The starting design was a 73-residue minibinder with two helices, modelled against the ribosome maturation factor RimM from an Ignavibacteriales bacterium. None of the binders described here was made or assayed, so every structure and every effect on binding is a prediction.

Target sequence: MNDFYLIAKILSAGKDGFVKVRLVPGLNINLDSIKFLFVDFWEQKKAIELEESFNLKQSVFLKFKNFDDDRDISVFIGRNIFVSTNDFEKVVSDVFINQNLIGSKVYRGQDLLGTVTDYFETPANPVIEISEEGGTNFLIPYVDSVFEKIDAENKILILNSDFGIDDDED

Starting binder: SNLTEEEKEENREYIRVLRRVIPGLSTRLSKLEKDLAKAKKDSKRSFTAPMIGIVTNNIIVNKEKIAELEAEL

Structure prediction before any mutation:
Amino acid sequence: MNDFYLIAKILSAGKDGFVKVRLVPGLNINLDSIKFLFVDFWEQKKAIELEESFNLKQSVFLKFKNFDDDRDISVFIGRNIFVSTNDFEKVVSDVFINQNLIGSKVYRGQDLLGTVTDYFETPANPVIEISEEGGTNFLIPYVDSVFEKIDAENKILILNSDFGIDDDED
Amino acid sequence: SNLTEEEKEENREYIRVLRRVIPGLSTRLSKLEKDLAKAKKDSKRSFTAPMIGIVTNNIIVNKEKIAELEAEL
Repeated sequence: MNDFYLIAKILSAGKDGFVKVRLVPGLNINLDSIKFLFVDFWEQKKAIELEESFNLKQSVFLKFKNFDDDRDISVFIGRNIFVSTNDFEKVVSDVFINQNLIGSKVYRGQDLLGTVTDYFETPANPVIEISEEGGTNFLIPYVDSVFEKIDAENKILILNSDFGIDDDED
Repeated sequence: SNLTEEEKEENREYIRVLRRVIPGLSTRLSKLEKDLAKAKKDSKRSFTAPMIGIVTNNIIVNKEKIAELEAEL
């Protein structure tokens, strides 16, 4: 079975033959063990060897082997990037953790505050939206310092007890 | 132009996301500021100040990003 999984879209040329890409929302992927990515050309997925990747703030940059100057990389701009089924299994745990945030229960101590209903990439940090039963939705930054515990396997997020989420005195 | 129509639409979508996020974070910031003021008034320790920093930085960077993206359209 030769299924492919969409992981990114190529946005623009960077420096030194790199391309800037946008990951599928919620995707956290480690490309260090991936030798080939697949790029969609005229409804065919072509294997292109990955030479190097790095992150810079919210951006991911990729270098493809033998595509060294702007003319070489111009054919990639605007195209989608995929991984094979075999390589997807190498990164599935990271992907599932990020993609499983929707539906997570959010607690402060023993108190259920609500359920994650949305996830937004923003320039500084990701933000999650939490829907409270009978209340309004609220947003919090999805960063380690906000959470005492992140339990993706059980879809449980426990906020740091000092984070001021509608914690009425009453 | 420096951007394709596809790139312009991707920027417009990102702007829409950031414009949705900013009011929600602004509301959260107001609640955090009230919590901090209450903690100081009651002479209680609070870790709300670090969270205020995180939320404030996100709002500022989101607004700057919107201006950058709009200038490219």

The binder's first helix laid Val17, Leu18, Val21 and Leu25 across a largely hydrophobic patch formed by the target's Phe120, Thr122, Val127 and Leu139. Beside it, binder Arg20 formed salt bridges with target Asp118 and Glu129. On the second helix, Met51, Ile54 and Val55 covered the surface around target Pro141 and Val146, while Asn58 hydrogen-bonded to the target loop running from Thr122 to Asn125. The region joining the helices faced the target's acidic C-terminal tail.

## Mutant 1: positions 18 and 62

Replacing Leu18 with Phe and Asn62 with Gln weakened predicted binding. Leu18, in the first helix, had rested on target Thr122, and Asn62, in the second, had only grazed Thr122 and Pro123. The mutant could not be placed reliably on the target. Larger side chains may have crowded this loop, though neither replacement was tried alone.

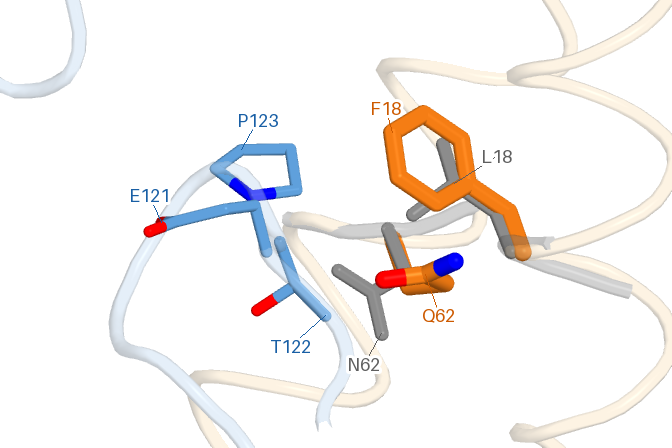
Leu18 to Phe and Asn62 to Gln are laid onto the earlier pose near target Glu121, Thr122 and Pro123, with old side chains gray, new ones orange and target residues blue. The close-ups each come from a single predicted structure, whose polar contacts are dashed; some don't hold up in repeat predictions, and the text doesn't count them.

## Mutant 2: positions 10 and 65

With Glu10 changed to Gln and Lys65 to Ile, predicted binding was weaker. Glu10, early in the first helix, had made no lasting contact, while Lys65, late in the second, had leaned on target Pro123. Both replacements removed a charge, but without a dependable pose the contacts could not explain the loss.

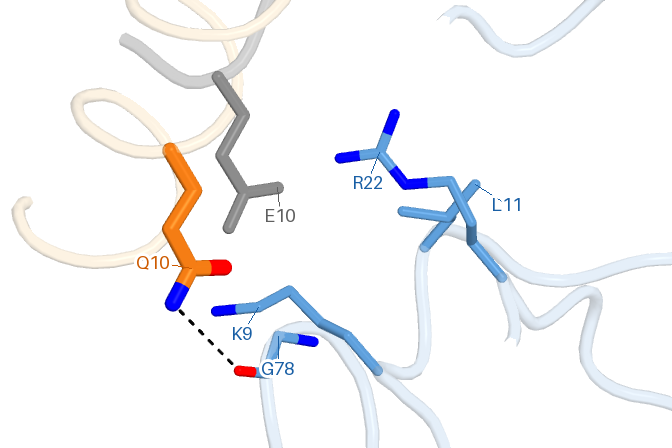
Glu10 to Gln is shown with target Lys9, Leu11, Arg22 and Gly78.

## Mutant 3: positions 35 and 65

Asp35 to Asn, together with Lys65 to Glu, gave stronger predicted binding. Near the end of the first helix, Asp35 had scarcely reached target Gly164, whereas Asn35 hydrogen-bonded to its backbone. An amide can donate a hydrogen bond and brings no negative charge to the acidic tail, which may have helped. Glu65 kept the packing on target Pro123, while binder Tyr14 and Leu32 lost their contacts with target Pro123 and Phe163, respectively. The credit could not be divided between the replacements, and both were carried forward.

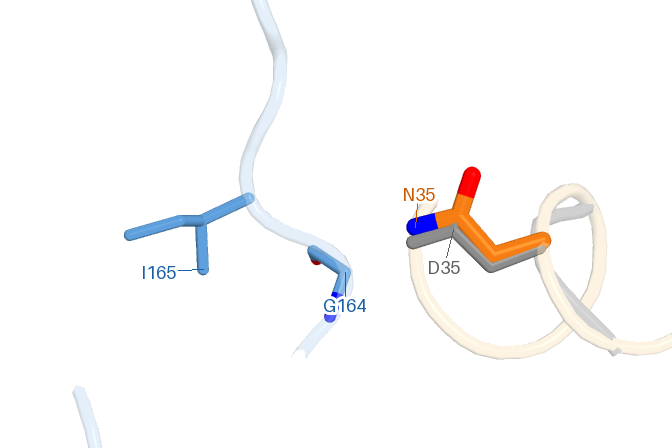
Asp35 to Asn is shown beside target Gly164 and Ile165, with the old binder laid onto the new pose.

## Mutant 4: position 61

Predicted binding grew stronger when Val61 was changed to Ala. In the second helix, valine had packed against target Pro123, and alanine only brushed Pro123 and Ala124. Lost contact does not by itself explain a gain. Alanine may have left the loop more room, or helped because it favors a helix more than branched valine does. This became the best design so far.

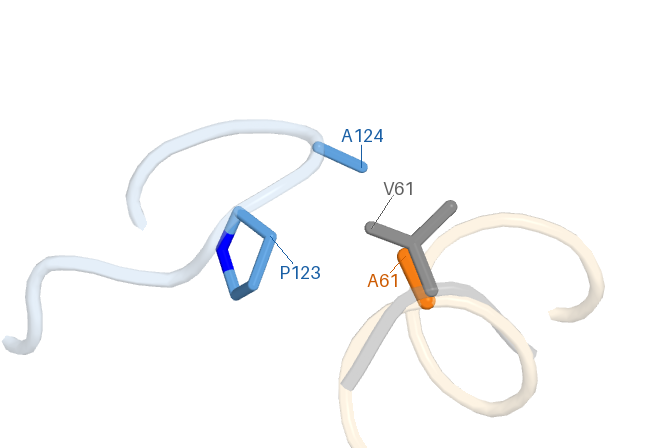
Val61 to Ala is shown near target Pro123 and Ala124, with the old binder laid onto the new pose.

## Mutant 5: positions 25 and 35

Changing Leu25 to Val and Asn35 to Gln led to weaker predicted binding. From the middle of the first helix, Leu25 had reached both Val127 and Leu139 of the target, but the shorter valine reached only Val127. Gln35 kept the bond to the target's Gly164 backbone and added one to that of Asp162. Binder Arg28 and Leu32 also gained packing on target Phe163. Poorer filling of the hydrophobic patch plausibly outweighed these additions, although it was not isolated.

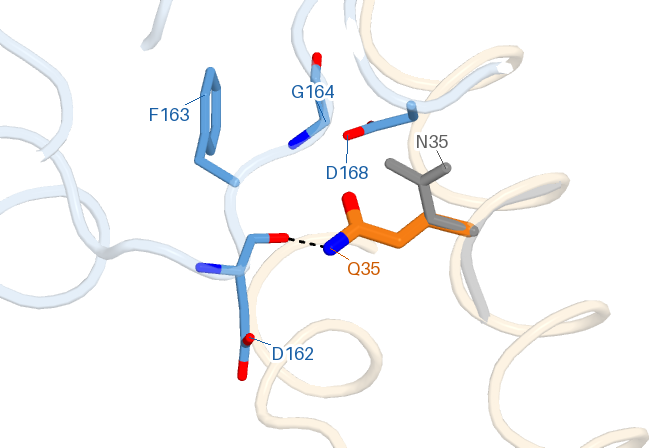
Asn35 to Gln is shown with target Asp162, Phe163, Gly164 and Asp168, with the old binder laid onto the new pose.

## Mutant 6: position 11

Asn11 to Asp made predicted binding weaker. This first-helix position had had no stable partner. The aspartate formed a salt bridge with target Lys9, but the binder sat in a different pose, so the new charge pair may have come at the expense of a better overall fit.

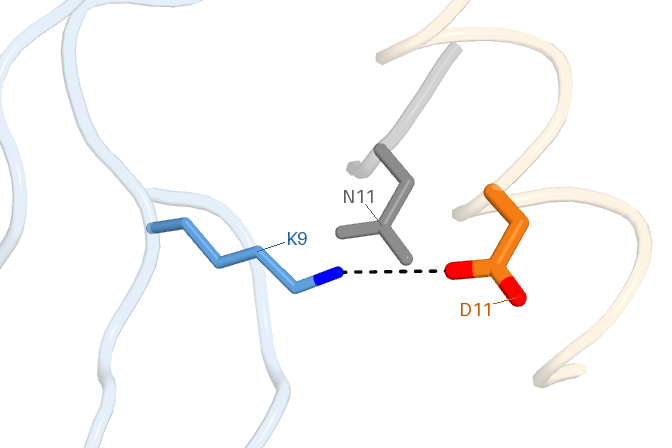
Asn11 to Asp is shown near target Lys9, with the old binder laid onto the new pose.

## Mutant 7: positions 50 and 62

Predicted binding was much stronger with Pro50 changed to Lys and Asn62 to Asp. Both sit in the second helix. Pro50 had made no persistent contact, whereas Lys50 packed on target Ser145. Asp62, like the asparagine, only skimmed target Thr122 and Pro123. Binder Arg28 gained backbone hydrogen bonds to target Leu139 and Ile165 and packing on Phe163, which binder Met51 no longer touched.

Proline lacks the backbone NH that a helix uses for hydrogen bonding, so removing it may have steadied the helix, but neither replacement was tested alone. Both were kept. In this new best design so far, the start of the first helix also engaged target Lys9, Ser12 and Arg22.

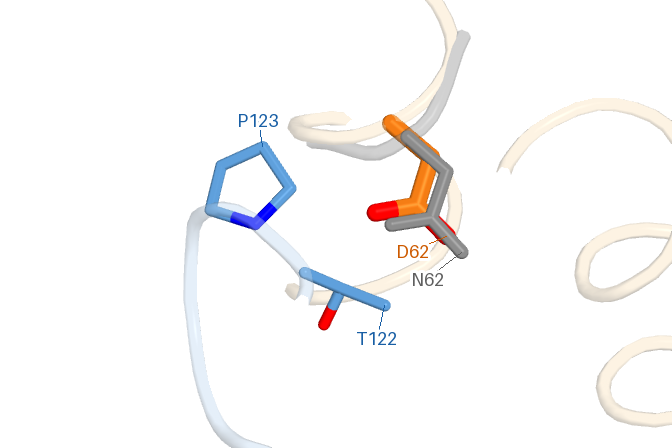
Asn62 to Asp is shown beside target Thr122 and Pro123.

## Mutant 8: position 62

Asp62 to Leu left predicted binding much weaker. Where aspartate had lain at the edge of target Thr122 and Pro123, leucine packed on Pro123, and the binder adopted another pose. The position seemed to suit a small polar side chain better than a hydrophobic one pressing on the loop.

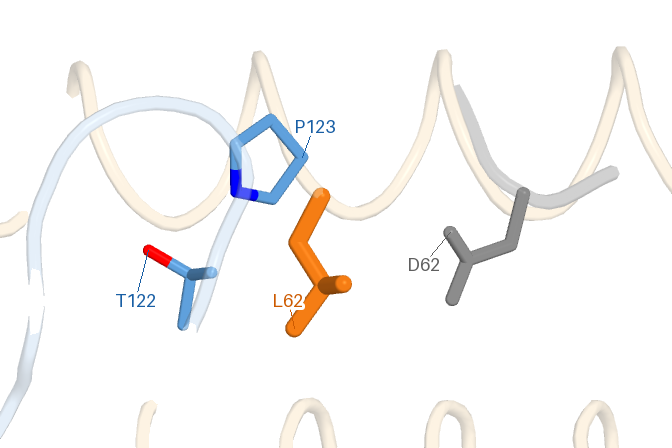
Asp62 to Leu is shown near target Thr122 and Pro123, with the old binder laid onto the new pose.

## Mutant 9: positions 7 and 44

Glu7 to Gly and Lys44 to Phe together produced much weaker predicted binding. Glu7, in the first helix, had packed on target Leu11 and hydrogen-bonded to Ser12. Lys44, at the start of the second, had gripped the target's tail by packing on Asp162, bonding to the Glu169 backbone and pairing with Asp170. No trustworthy pose emerged. Glycine has no side chain and phenylalanine no charge, so anchors at both ends of the interface were probably lost.

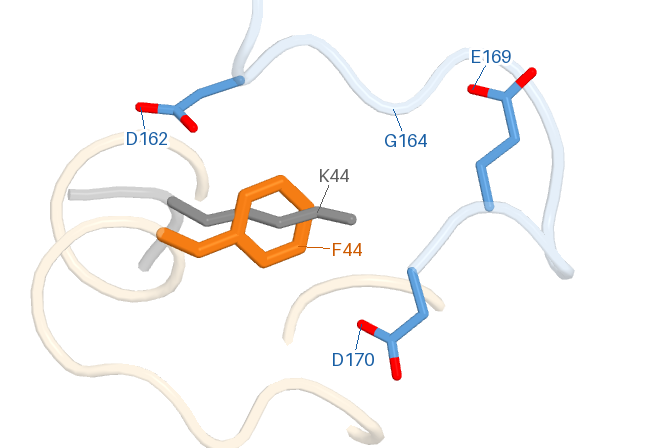
Lys44 to Phe is laid onto the earlier pose among target Asp162, Gly164, Glu169 and Asp170.

## Mutant 10: positions 31 and 44

When Lys31 was replaced with Asn and Lys44 with Tyr, predicted binding became much weaker. Lys31, in the first helix, had paired with target Asp166, and Lys44 with Asp170. The pose changed, leaving Asn31 against target Thr136 and Asn137. Tyr44 bonded to the target's Leu139 backbone and packed on Phe163, Gly164 and Ile165. These contacts apparently could not substitute for positive charge facing the tail.

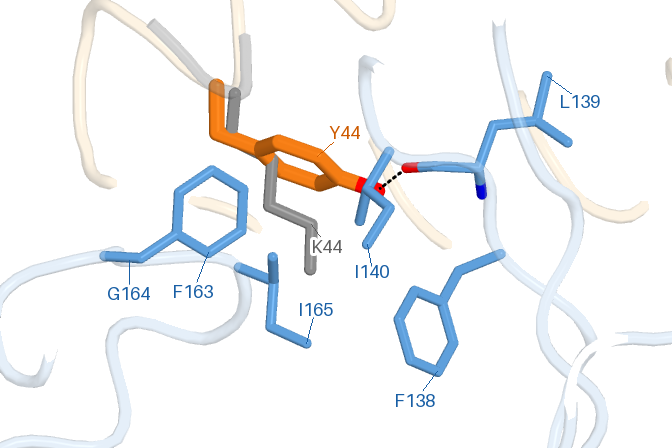
Lys44 to Tyr is shown with target Phe138 to Ile140 and Phe163 to Ile165, with the old binder laid onto the new pose.

## Mutant 11: positions 14 and 28

Weaker predicted binding followed from Tyr14 to Lys and Arg28 to Phe, both in the first helix. Tyr14 had packed on target Gln58, which lysine hardly touched. Phe28 packed on target Ile140, Pro141 and Phe163, but could not make the arginine's backbone hydrogen bonds. Binder Lys31 also lost its salt bridge to target Asp166. Either replacement could have been responsible.

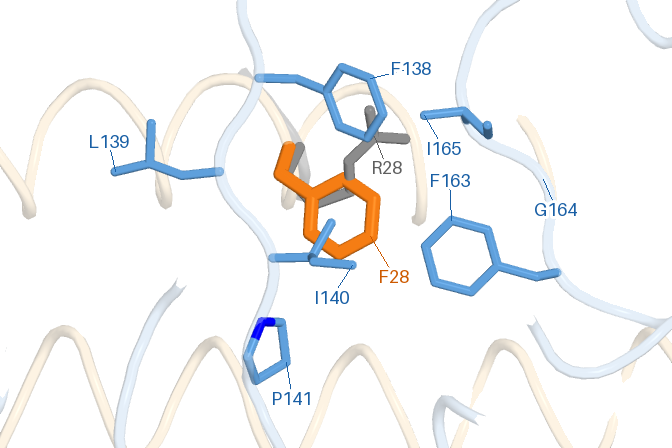
Arg28 to Phe is shown with target Phe138 to Pro141 and Phe163 to Ile165.

## Mutant 12: position 28

Arg28 to Met left predicted binding about the same. Methionine gave up the backbone hydrogen bonds but packed on target Phe138, Phe163 and Ile165. Binder Lys31 again lost target Asp166, while binder Lys44 gained a salt bridge to target Asp167 and binder Val21 gained packing on target Leu139. A long, flexible hydrophobic chain therefore seemed an even trade. Arg28 stayed in the best design so far.

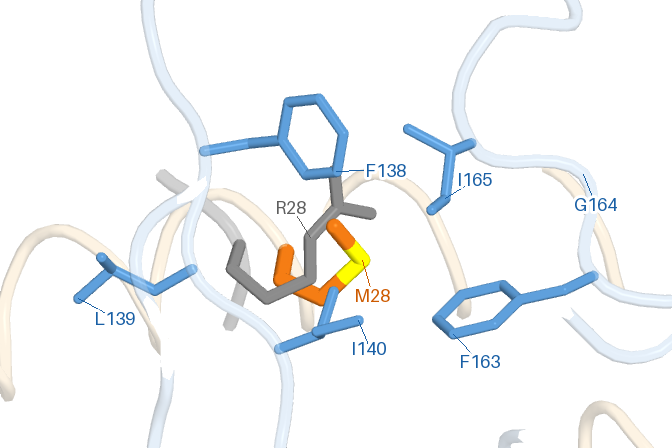
Arg28 to Met is shown with target Phe138 to Ile140 and Phe163 to Ile165.

## Mutant 13: positions 6 and 25

With Glu6 to Lys and Leu25 to Gly, predicted binding was much weaker. Glu6 had formed salt bridges with target Lys9 and Arg22, and Leu25 had covered target Val127 and Leu139. The mutant had no reliable placement. Lysine would be expected to repel the basic patch, and glycine to leave a cavity and loosen the first helix, so either might have sufficed.

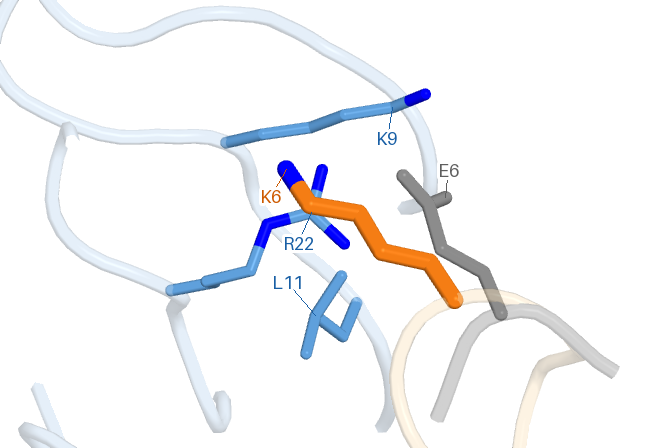
Glu6 to Lys is laid onto the earlier pose near target Lys9, Leu11 and Arg22.

## Mutant 14: positions 28 and 67

Predicted binding was essentially unchanged by Arg28 to Met combined with Ala67 to Glu. Met28 packed on target Phe138 and Phe163, again without the arginine's hydrogen bonds. Position 67, late in the second helix, had no regular target contact as either residue, which probably explains why it accepted a charge. Neither replacement was kept.

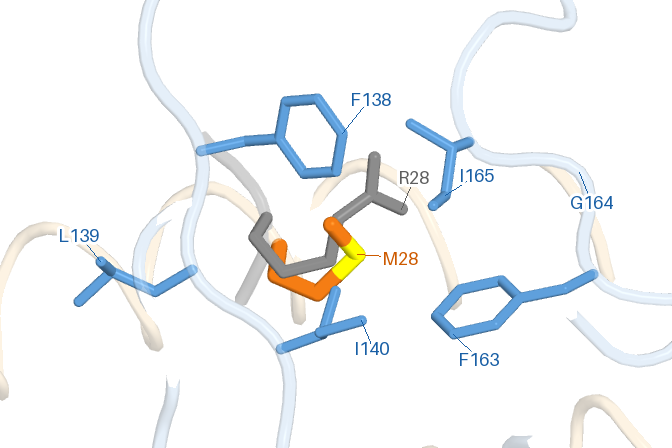
Arg28 to Met is drawn among target Phe138, Leu139, Ile140, Phe163, Gly164 and Ile165.

## Mutant 15: positions 11 and 28

Pairing Asn11 to Asp with Arg28 to Met made little difference to predicted binding. Met28 again lay on target Phe138, Phe163 and Ile165. Asp11, like Asn11, found no steady partner, although in the earlier design it had paired with target Lys9 in an altered pose. Its effect thus appeared to depend on the surrounding sequence. Neither replacement was carried forward.

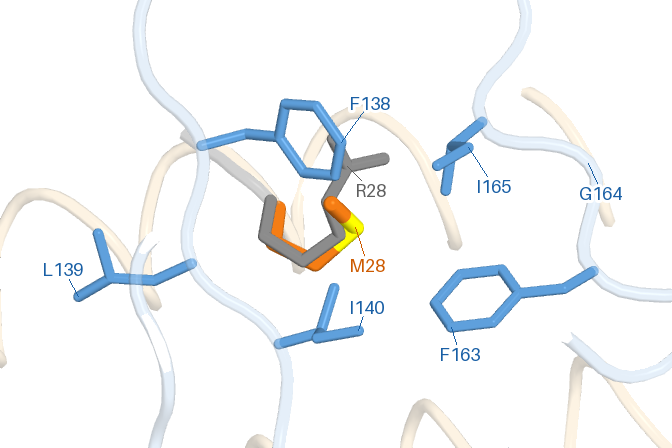
Arg28 to Met appears beside target Phe138 to Ile140 and Phe163 to Ile165.

## The final design

The best design overall was mutant 7, carrying Asp35 to Asn, Pro50 to Lys, Val61 to Ala, Asn62 to Asp and Lys65 to Glu. Its predicted binding was much stronger than that of the starting design, and its interface was modelled with confidence.

Final binder: SNLTEEEKEENREYIRVLRRVIPGLSTRLSKLEKNLAKAKKDSKRSFTAKMIGIVTNNIIADKEEIAELEAEL

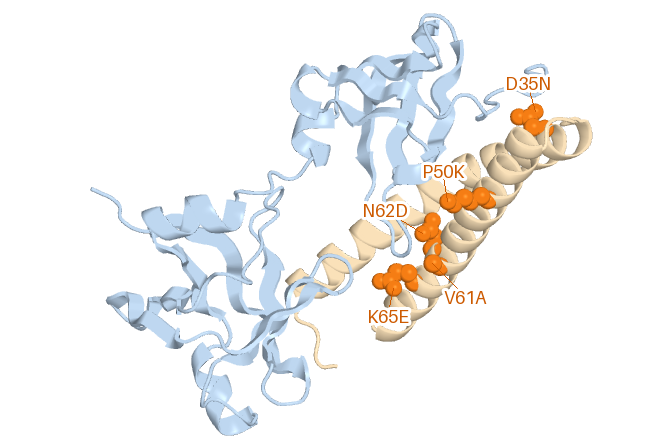
The whole final complex is shown with the target pale blue, the binder pale orange and the side chains that differ from the start as orange spheres.

## What the target wants

The predictions favored a hydrophobic center on the binder. Val17, Leu18, Val21 and Leu25 covered the target patch from Phe120 to Leu139, and Phe47, Met51, Ile54 and Val55 covered target Pro141, Val146 and Phe163. Both mutants that shortened Leu25 were predicted to bind more weakly, though each had a second replacement. Position 28 accepted a long, flexible Arg or Met. Binder Arg20 and Asn58 supplied polar anchors but were never varied.

Around that center, the predictions favored complementary charge. Binder Glu6 and Glu10 faced the target's basic Lys9 and Arg22 patch, with Glu7 bonding to target Ser12 and Glu65 pairing with target Lys57. Binder Lys31, Lys34 and Lys44 held the acidic tail, alongside a neutral Asn35. Near target Pro123, the preferred binder residues were a small Ala61 and a polar Asp62.

The models argued against leucine at binder position 62 and, less directly because the replacements came in pairs, against proline at 50, aromatics at 44, lysine at 6 and glycine in the first helix. A new contact that came with a changed pose was consistently accompanied by weaker predicted binding.